The target was the molybdopterin synthase sulfur carrier subunit from Alphaproteobacteria.

Target sequence: MNLKYFAWIAEIIDKREESLEIPSGIETIGQLIDYLSSIDEAYKKAFEKRKSIKFAVNRVLVNENELISKADEVAFFPPMTGG

Starting nanobody (numbered sequentially, not by an antibody scheme): QVQLVESGGGSVQAGGSLRLSCAASGNTSSILQYGWFRQAPGKEREGVAALITEDGSTYYADSVKGRFTVSLDNAKNTVYLQMNSLKPEDTALYYCAAKAPRDDDDDDDDGGTDYWGQGTQVTVSA

All structures and outcomes here were computed rather than measured, so real binding may differ.

The first step was G111A in the binder's CDR3, where the glycine only grazed target W8. Swapped into the starting design, the mutation left predicted binding about the same. The alanine brushed target W8 and P78, and binder A97 settled against target M80. One methyl group this loosely engaged probably buried too little surface to matter, and the starting design remained the incumbent, the best so far.

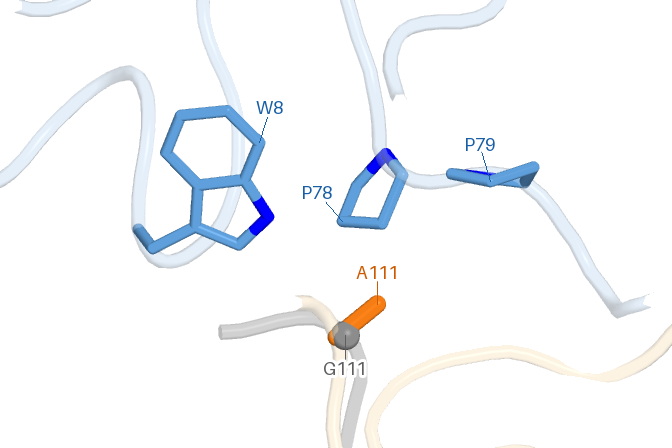
G111A near target W8, P78 and P79, with the old side chain gray, the new one orange and target residues blue. Throughout, dashed lines are the polar contacts of just the one model drawn; the text goes by what most predictions agree on, which may be fewer bonds.

Next came Q33F/D110Y. Binder Q33, in CDR1, had hydrogen-bonded to the backbone of target P78 and rested on M80, while the backbone of D110, in CDR3, bonded to target W8. The variant's modelled interaction was far weaker than the incumbent's. F33 lay against target P78 and M80 without the hydrogen bond, and Y110 kept its backbone bond while packing with target W8, K49 and S52. Several CDR2 contacts vanished too. The extra aromatic surface may not have repaid these losses, though neither mutation was tested alone.

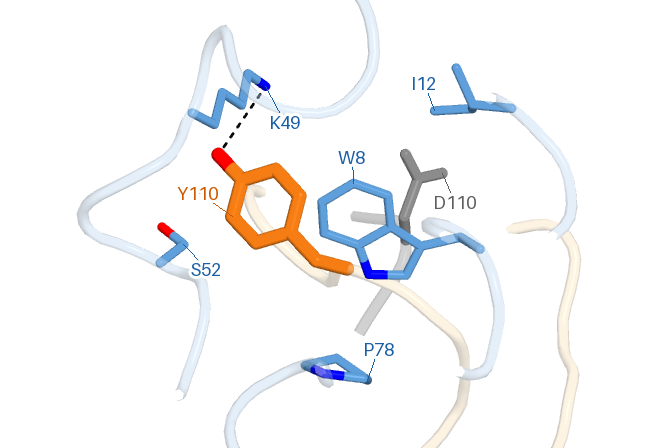
D110Y with target W8, I12, K49, S52 and P78.

S57E replaced a CDR2 serine that hydrogen-bonded to target K4. In this binder, it sharply reduced predicted binding. The glutamate formed salt bridges with target K4 and R59 and touched F6, but binder D55 lost both K4 and F6, and binder W116 lost target G83. The two nearby acids probably competed for one lysine, so the new contacts came at the expense of existing ones.

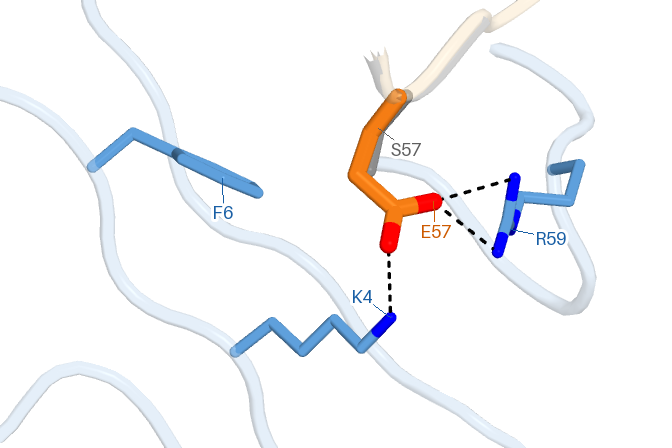
S57E beside target K4, F6 and R59.

K99D reversed the charge of a CDR3 lysine that lay along target P78 and M80 and hydrogen-bonded to the P79 backbone. Placed in the incumbent, it severely impaired computed binding. The aspartate retained only the M80 contact, while binder S57 and W116 let go of target K4 and G83, respectively. Aspartate is short and cannot donate a hydrogen bond to a backbone carbonyl, which likely explained the drop.

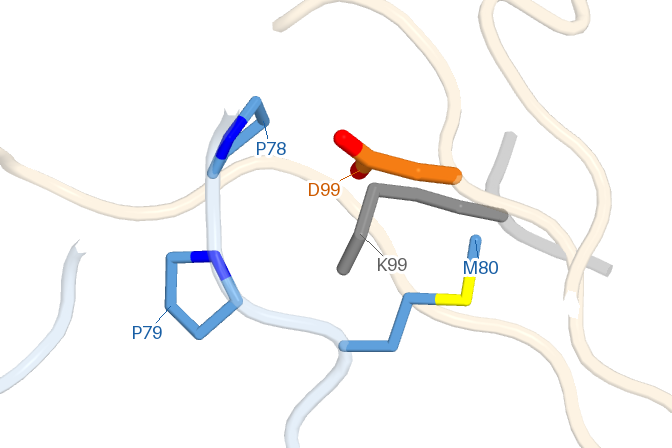
K99D alongside target P78, P79 and M80.

D55M/A97V changed two loops. In CDR2, D55 had made a salt bridge with target K4 and leaned on F6, while in CDR3, A97 scarcely reached target M80. The predicted interaction lost a great deal of strength against the incumbent. M55 still touched target F6 and V97 packed against M80, but the salt bridge was gone, as was binder S57's bond to K4. Leaving that lysine unpaired was a plausible cause, although the bulkier valine could also have contributed.

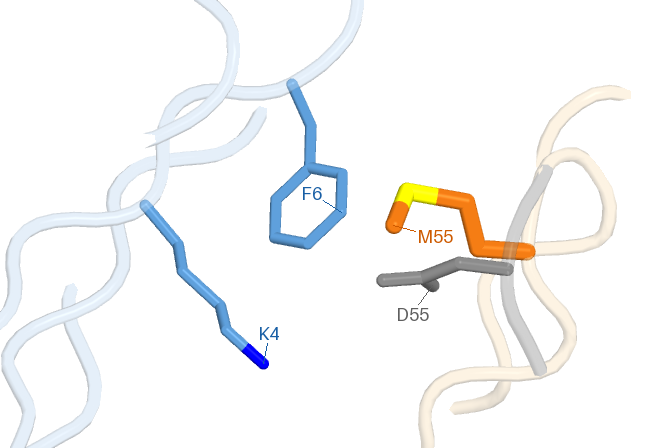
D55M next to target K4 and F6.

D110S/D114A removed two acids from CDR3. D110 had made its backbone bond to target W8, and D114 had touched target M80 and hydrogen-bonded to both the backbone and side chain of T81. Together, the mutations boosted predicted binding, and this variant became the incumbent.

S110 only skimmed target W8 and P78, and A114 kept just M80. Binder A97 gained packing with M80, while binder K99 lost target P78 and binder W116 lost target G82 and G83. With so much given up, the contacts did not explain the gain. Perhaps trimming charge from a very acidic loop eased internal repulsion, or alanine was cheaper than aspartate to bury beside a methionine.

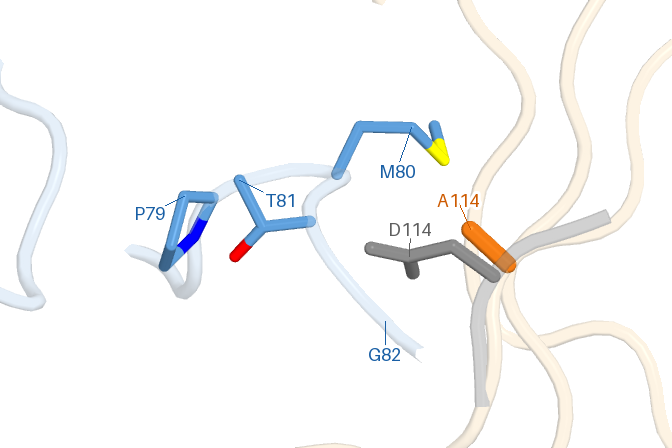
D114A with target P79, M80, T81 and G82.

On that new background, A97M/K99I altered two CDR3 residues that touched target M80, with K99 also bonding to the target's P79 backbone. Introduced into the incumbent, the pair badly impaired modelled binding. The nanobody could not be placed reliably, so there were no new contacts to read. Isoleucine could not have supplied the lysine's hydrogen bond, and the added methionine may have crowded target M80.

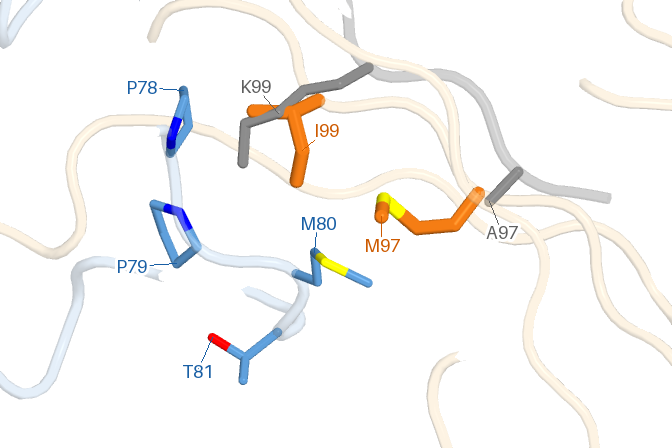
A97M/K99I near target P78, P79, M80 and T81.

A50G/G111F changed two lightly engaged residues: A50 in CDR2 had brushed target F77, and G111 had brushed target W8. The variant's predicted interaction lost strength against the incumbent. F111 packed against W8, but G50 held no lasting contact, and binder Q33, S57 and Y59 lost contacts with target M80, K4 and F6, respectively. Either a looser CDR2 or the new ring may have shifted the binder on the target.

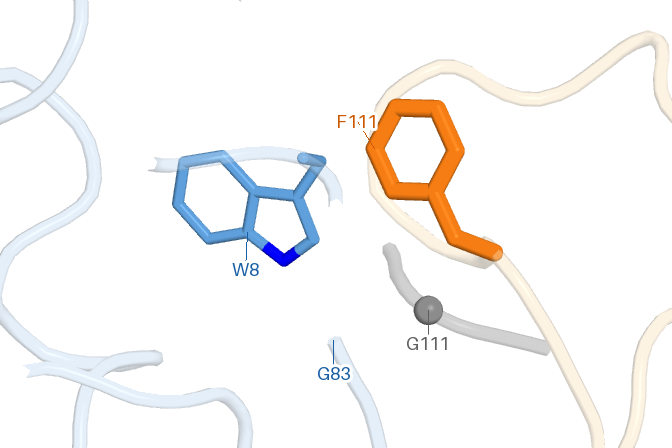
G111F with target W8 and G83.

In Q33M/S57K, the outgoing glutamine had bonded to the target's P78 backbone and touched M80, and the serine had bonded to target K4. In this binder, the mutations greatly reduced expected binding, and no dependable arrangement of the complex emerged. Methionine lacks glutamine's amide, and a lysine at binder position 57 would probably face the positive charges of target K4 and R59. Either could have done the damage.

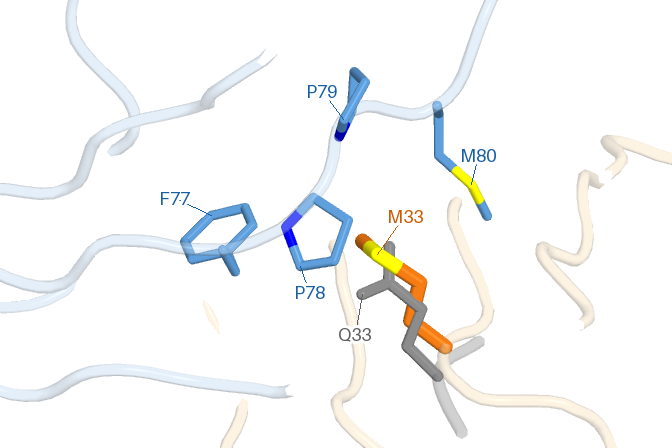
Q33M beside target F77, P78, P79 and M80.

G112R/A114Y enlarged two CDR3 residues. G112 had no consistent target partner, whereas A114 sat against target M80. Swapped into the incumbent, the pair strongly impaired predicted binding and left the binding geometry uncertain. Tyrosine might have been too large for the space beside M80, or the loop might have needed glycine's flexibility.

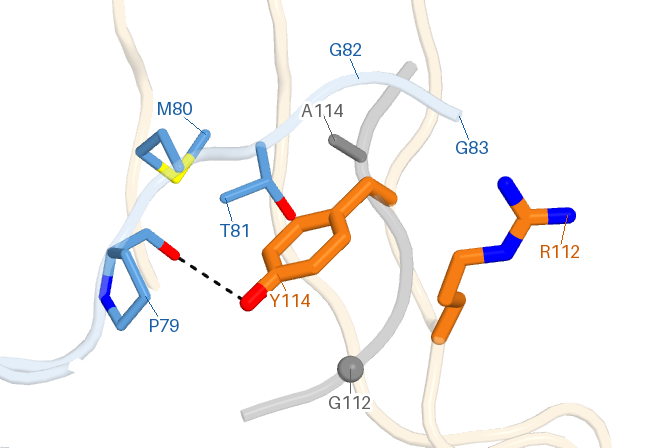
G112R/A114Y along target P79, M80, T81, G82 and G83.

D55E/T58V made two modest changes in CDR2, where D55 paired with target K4 and touched F6, and T58 grazed target R59. The computed interaction was weaker than the incumbent's. E55 kept F6 but not the salt bridge, and V58 still only grazed R59. Binder S57 also lost target K4, although binder A50 gained target F77. This suggested that pairing with K4 depended on side-chain length as well as charge, though the valine's share in the outcome was unknown.

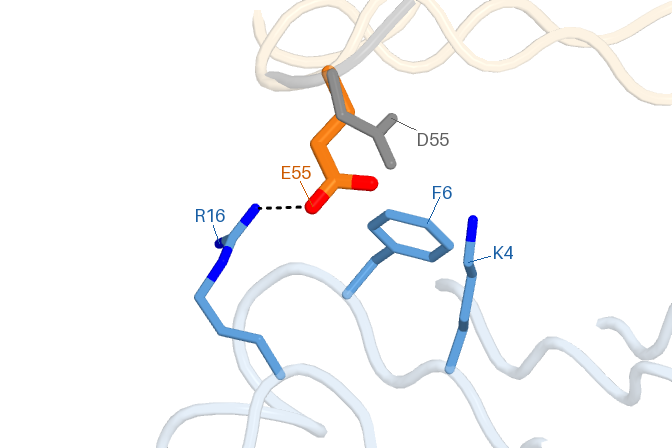
D55E near target K4, F6 and R16.

The next step was Y59L/K99H. Binder Y59, in CDR2, had nestled among target F6, A56, R59, L61, A75 and F77, while K99 held the target's P79 backbone and M80. In this binder, the pair cut predicted binding drastically, with no trustworthy placement on the target. Leucine probably covered that broad patch less well than an aromatic ring, and histidine may have lacked lysine's reach.

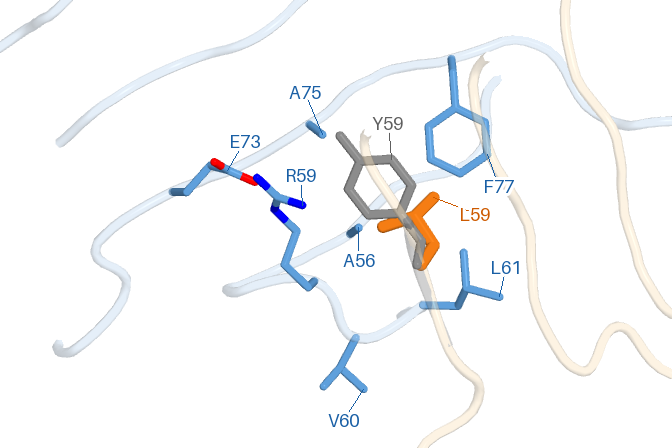
Y59L laid onto the earlier design's pose, with target A56, R59, V60, L61, E73, A75 and F77.

E54Q/Y59D replaced the same tyrosine along with a CDR2 glutamate that lay against target R16 and formed a salt bridge with it. Put into the incumbent, these mutations heavily impaired modelled binding, and the complex had no well-defined pose. Glutamine could not preserve the charge pair, and burying aspartate in the tyrosine's largely hydrophobic site was likely costly.

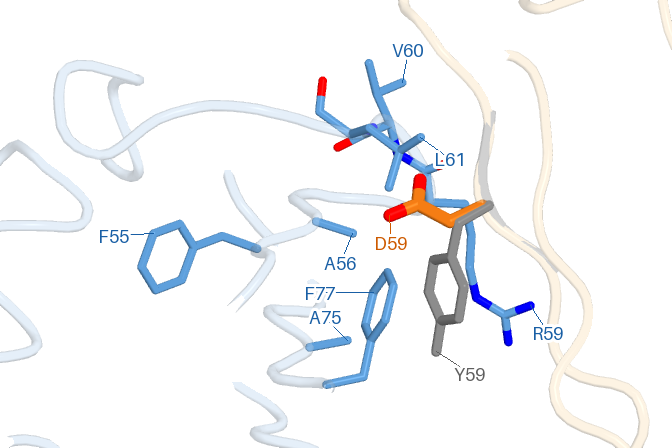
Y59D superimposed on the earlier design's pose, with target F55, A56, R59, V60, L61, A75 and F77.

Q33W/Y59F exchanged the glutamine that engaged target P78 and M80, and took the hydroxyl off the tyrosine lying against target F6 and F77. The predicted interaction fell far below the incumbent's, with a structure too uncertain to interpret. Tryptophan's bulk could have been enough to disrupt the fit, so this step did not establish whether the hydroxyl mattered.

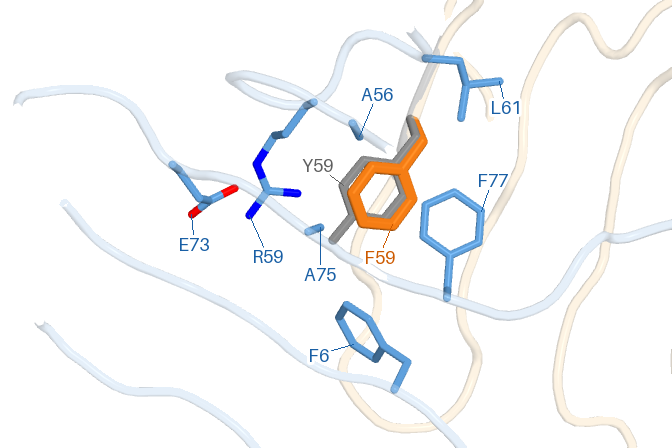
Y59F among target F6, A56, R59, L61, E73, A75 and F77.

Y59Q changed only the tyrosine, which had spanned the target patch around F6, L61 and F77. On its own, the mutation greatly reduced expected binding, and no convincing bound pose was found. With no second mutation involved, this was the clearest evidence for Y59. A flexible polar amide apparently could not replace a broad ring on that surface.

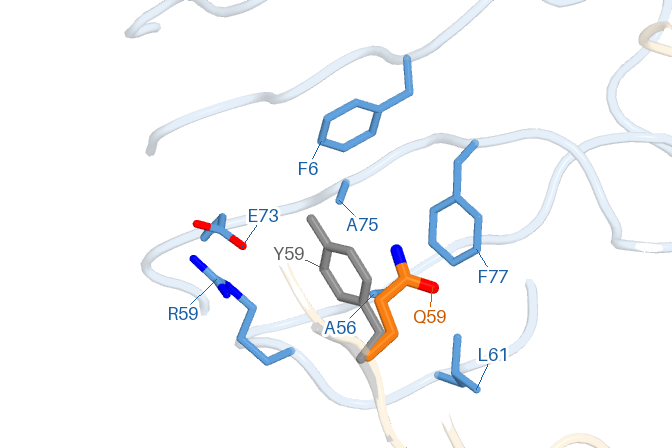
Y59Q overlaid on the earlier design's pose, with target F6, A56, R59, L61, E73, A75 and F77.

T58P replaced the neighboring CDR2 threonine, which made only glancing contact with target R59. Swapped into the incumbent, it boosted predicted binding and was carried forward. The proline touched R59 just as lightly, so direct contact offered no explanation. Proline restricts the backbone and may have steadied binder Y59 and Y60 in a useful shape, a constraint the valine tried earlier would not have imposed.

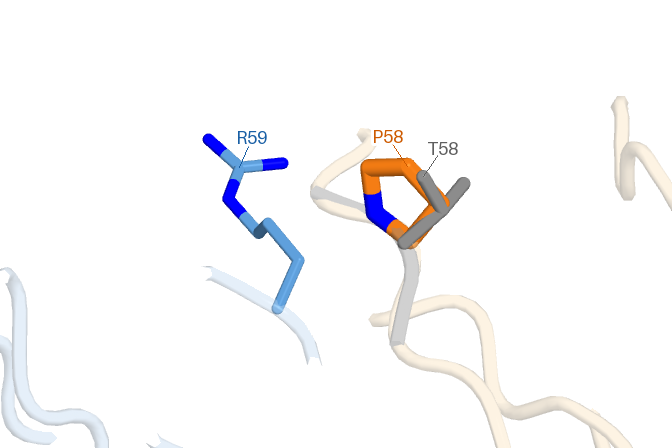
T58P beside target R59.

With the proline in place, Y34F/I52A changed a CDR1 tyrosine that skimmed target M80 and a CDR2 isoleucine that rested on target F6 and F77. The modelled interaction lost much of its strength against the new incumbent. F34 remained marginal, and A52 reached F6 but not F77. Binder E54 picked up target F6, while binder A114 lost target M80. A gap left by the smaller alanine seemed a likely cause, though an effect of Y34F could not be excluded.

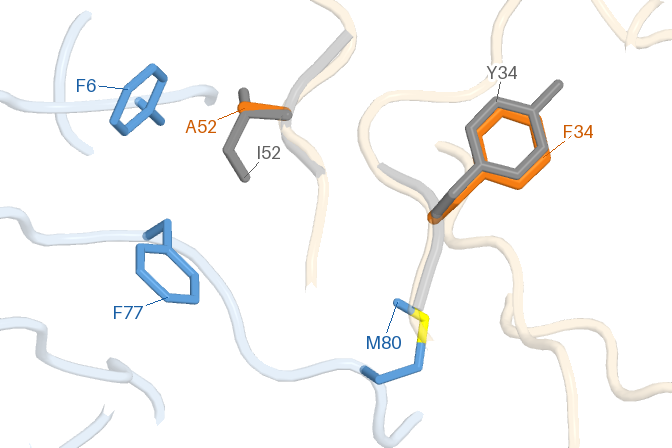
Y34F/I52A with target F6, F77 and M80.

Q33H/A97Q altered two binder residues bordering target M80. In the incumbent, Q33 also touched target F77 and bonded to the P78 backbone. The mutations steeply reduced predicted binding, leaving the nanobody's position unresolved. Histidine may have missed glutamine's hydrogen-bond geometry, and a longer polar residue at 97 may have fitted poorly against the methionine.

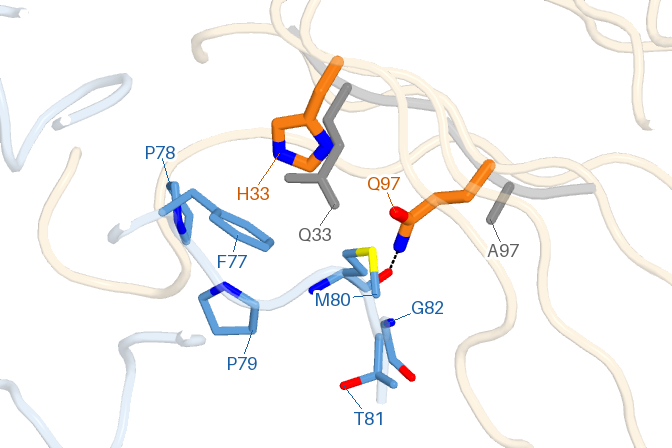
Q33H/A97Q near target F77, P78, P79, M80, T81 and G82.

The best design overall was T58P/D110S/D114A. It was predicted to bind far better than the starting nanobody, and its interface was modelled with confidence.

Final sequence: QVQLVESGGGSVQAGGSLRLSCAASGNTSSILQYGWFRQAPGKEREGVAALITEDGSPYYADSVKGRFTVSLDNAKNTVYLQMNSLKPEDTALYYCAAKAPRDDDDDDDSGGTAYWGQGTQVTVSA

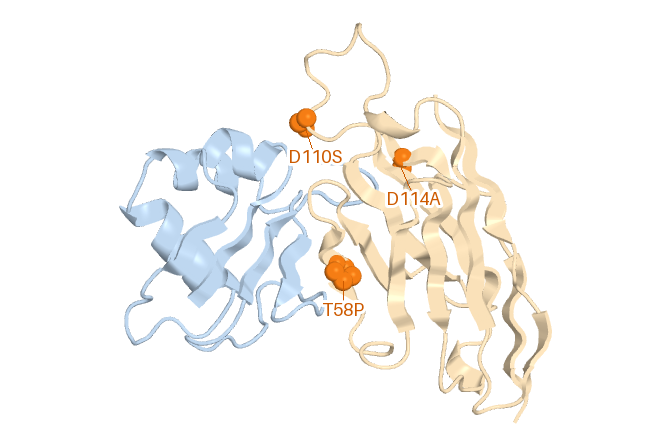
The whole final complex, with the target pale blue, the binder pale orange and the side chains of T58P/D110S/D114A as orange spheres.

For this target, the predictions favored a binder that held two areas. The first was the strand surface around target F6 and F77, covered by the aromatic ring of binder Y59 and the branched hydrophobic side chain of I52. At its edge, binder E54 and D55 paired with target R16 and K4, and the backbone of framework Y60 bonded to target R59 and L61. Proline was preferred at binder position 58, possibly for its stiffness.

The second was the target's tail around M80. Binder Q33, F37, A97, K99, A114 and W116 surrounded that methionine, with the glutamine and lysine also donating hydrogen bonds to the tail's backbone. The favored combination kept those long donors at 33 and 99, alanines at 97 and 114, and serine at 110, although the benefits of D110S and D114A were never separated.

The predictions argued most directly against an acid at binder position 57 or 99 and against trading Y59 for a polar amide. Less certainly, because the mutations came in pairs, they disfavored replacing Q33 or D55, shrinking I52, and adding bulk at 97 or 114. New contacts tended not to help when they came with the loss of established CDR2 contacts to target K4 and F6.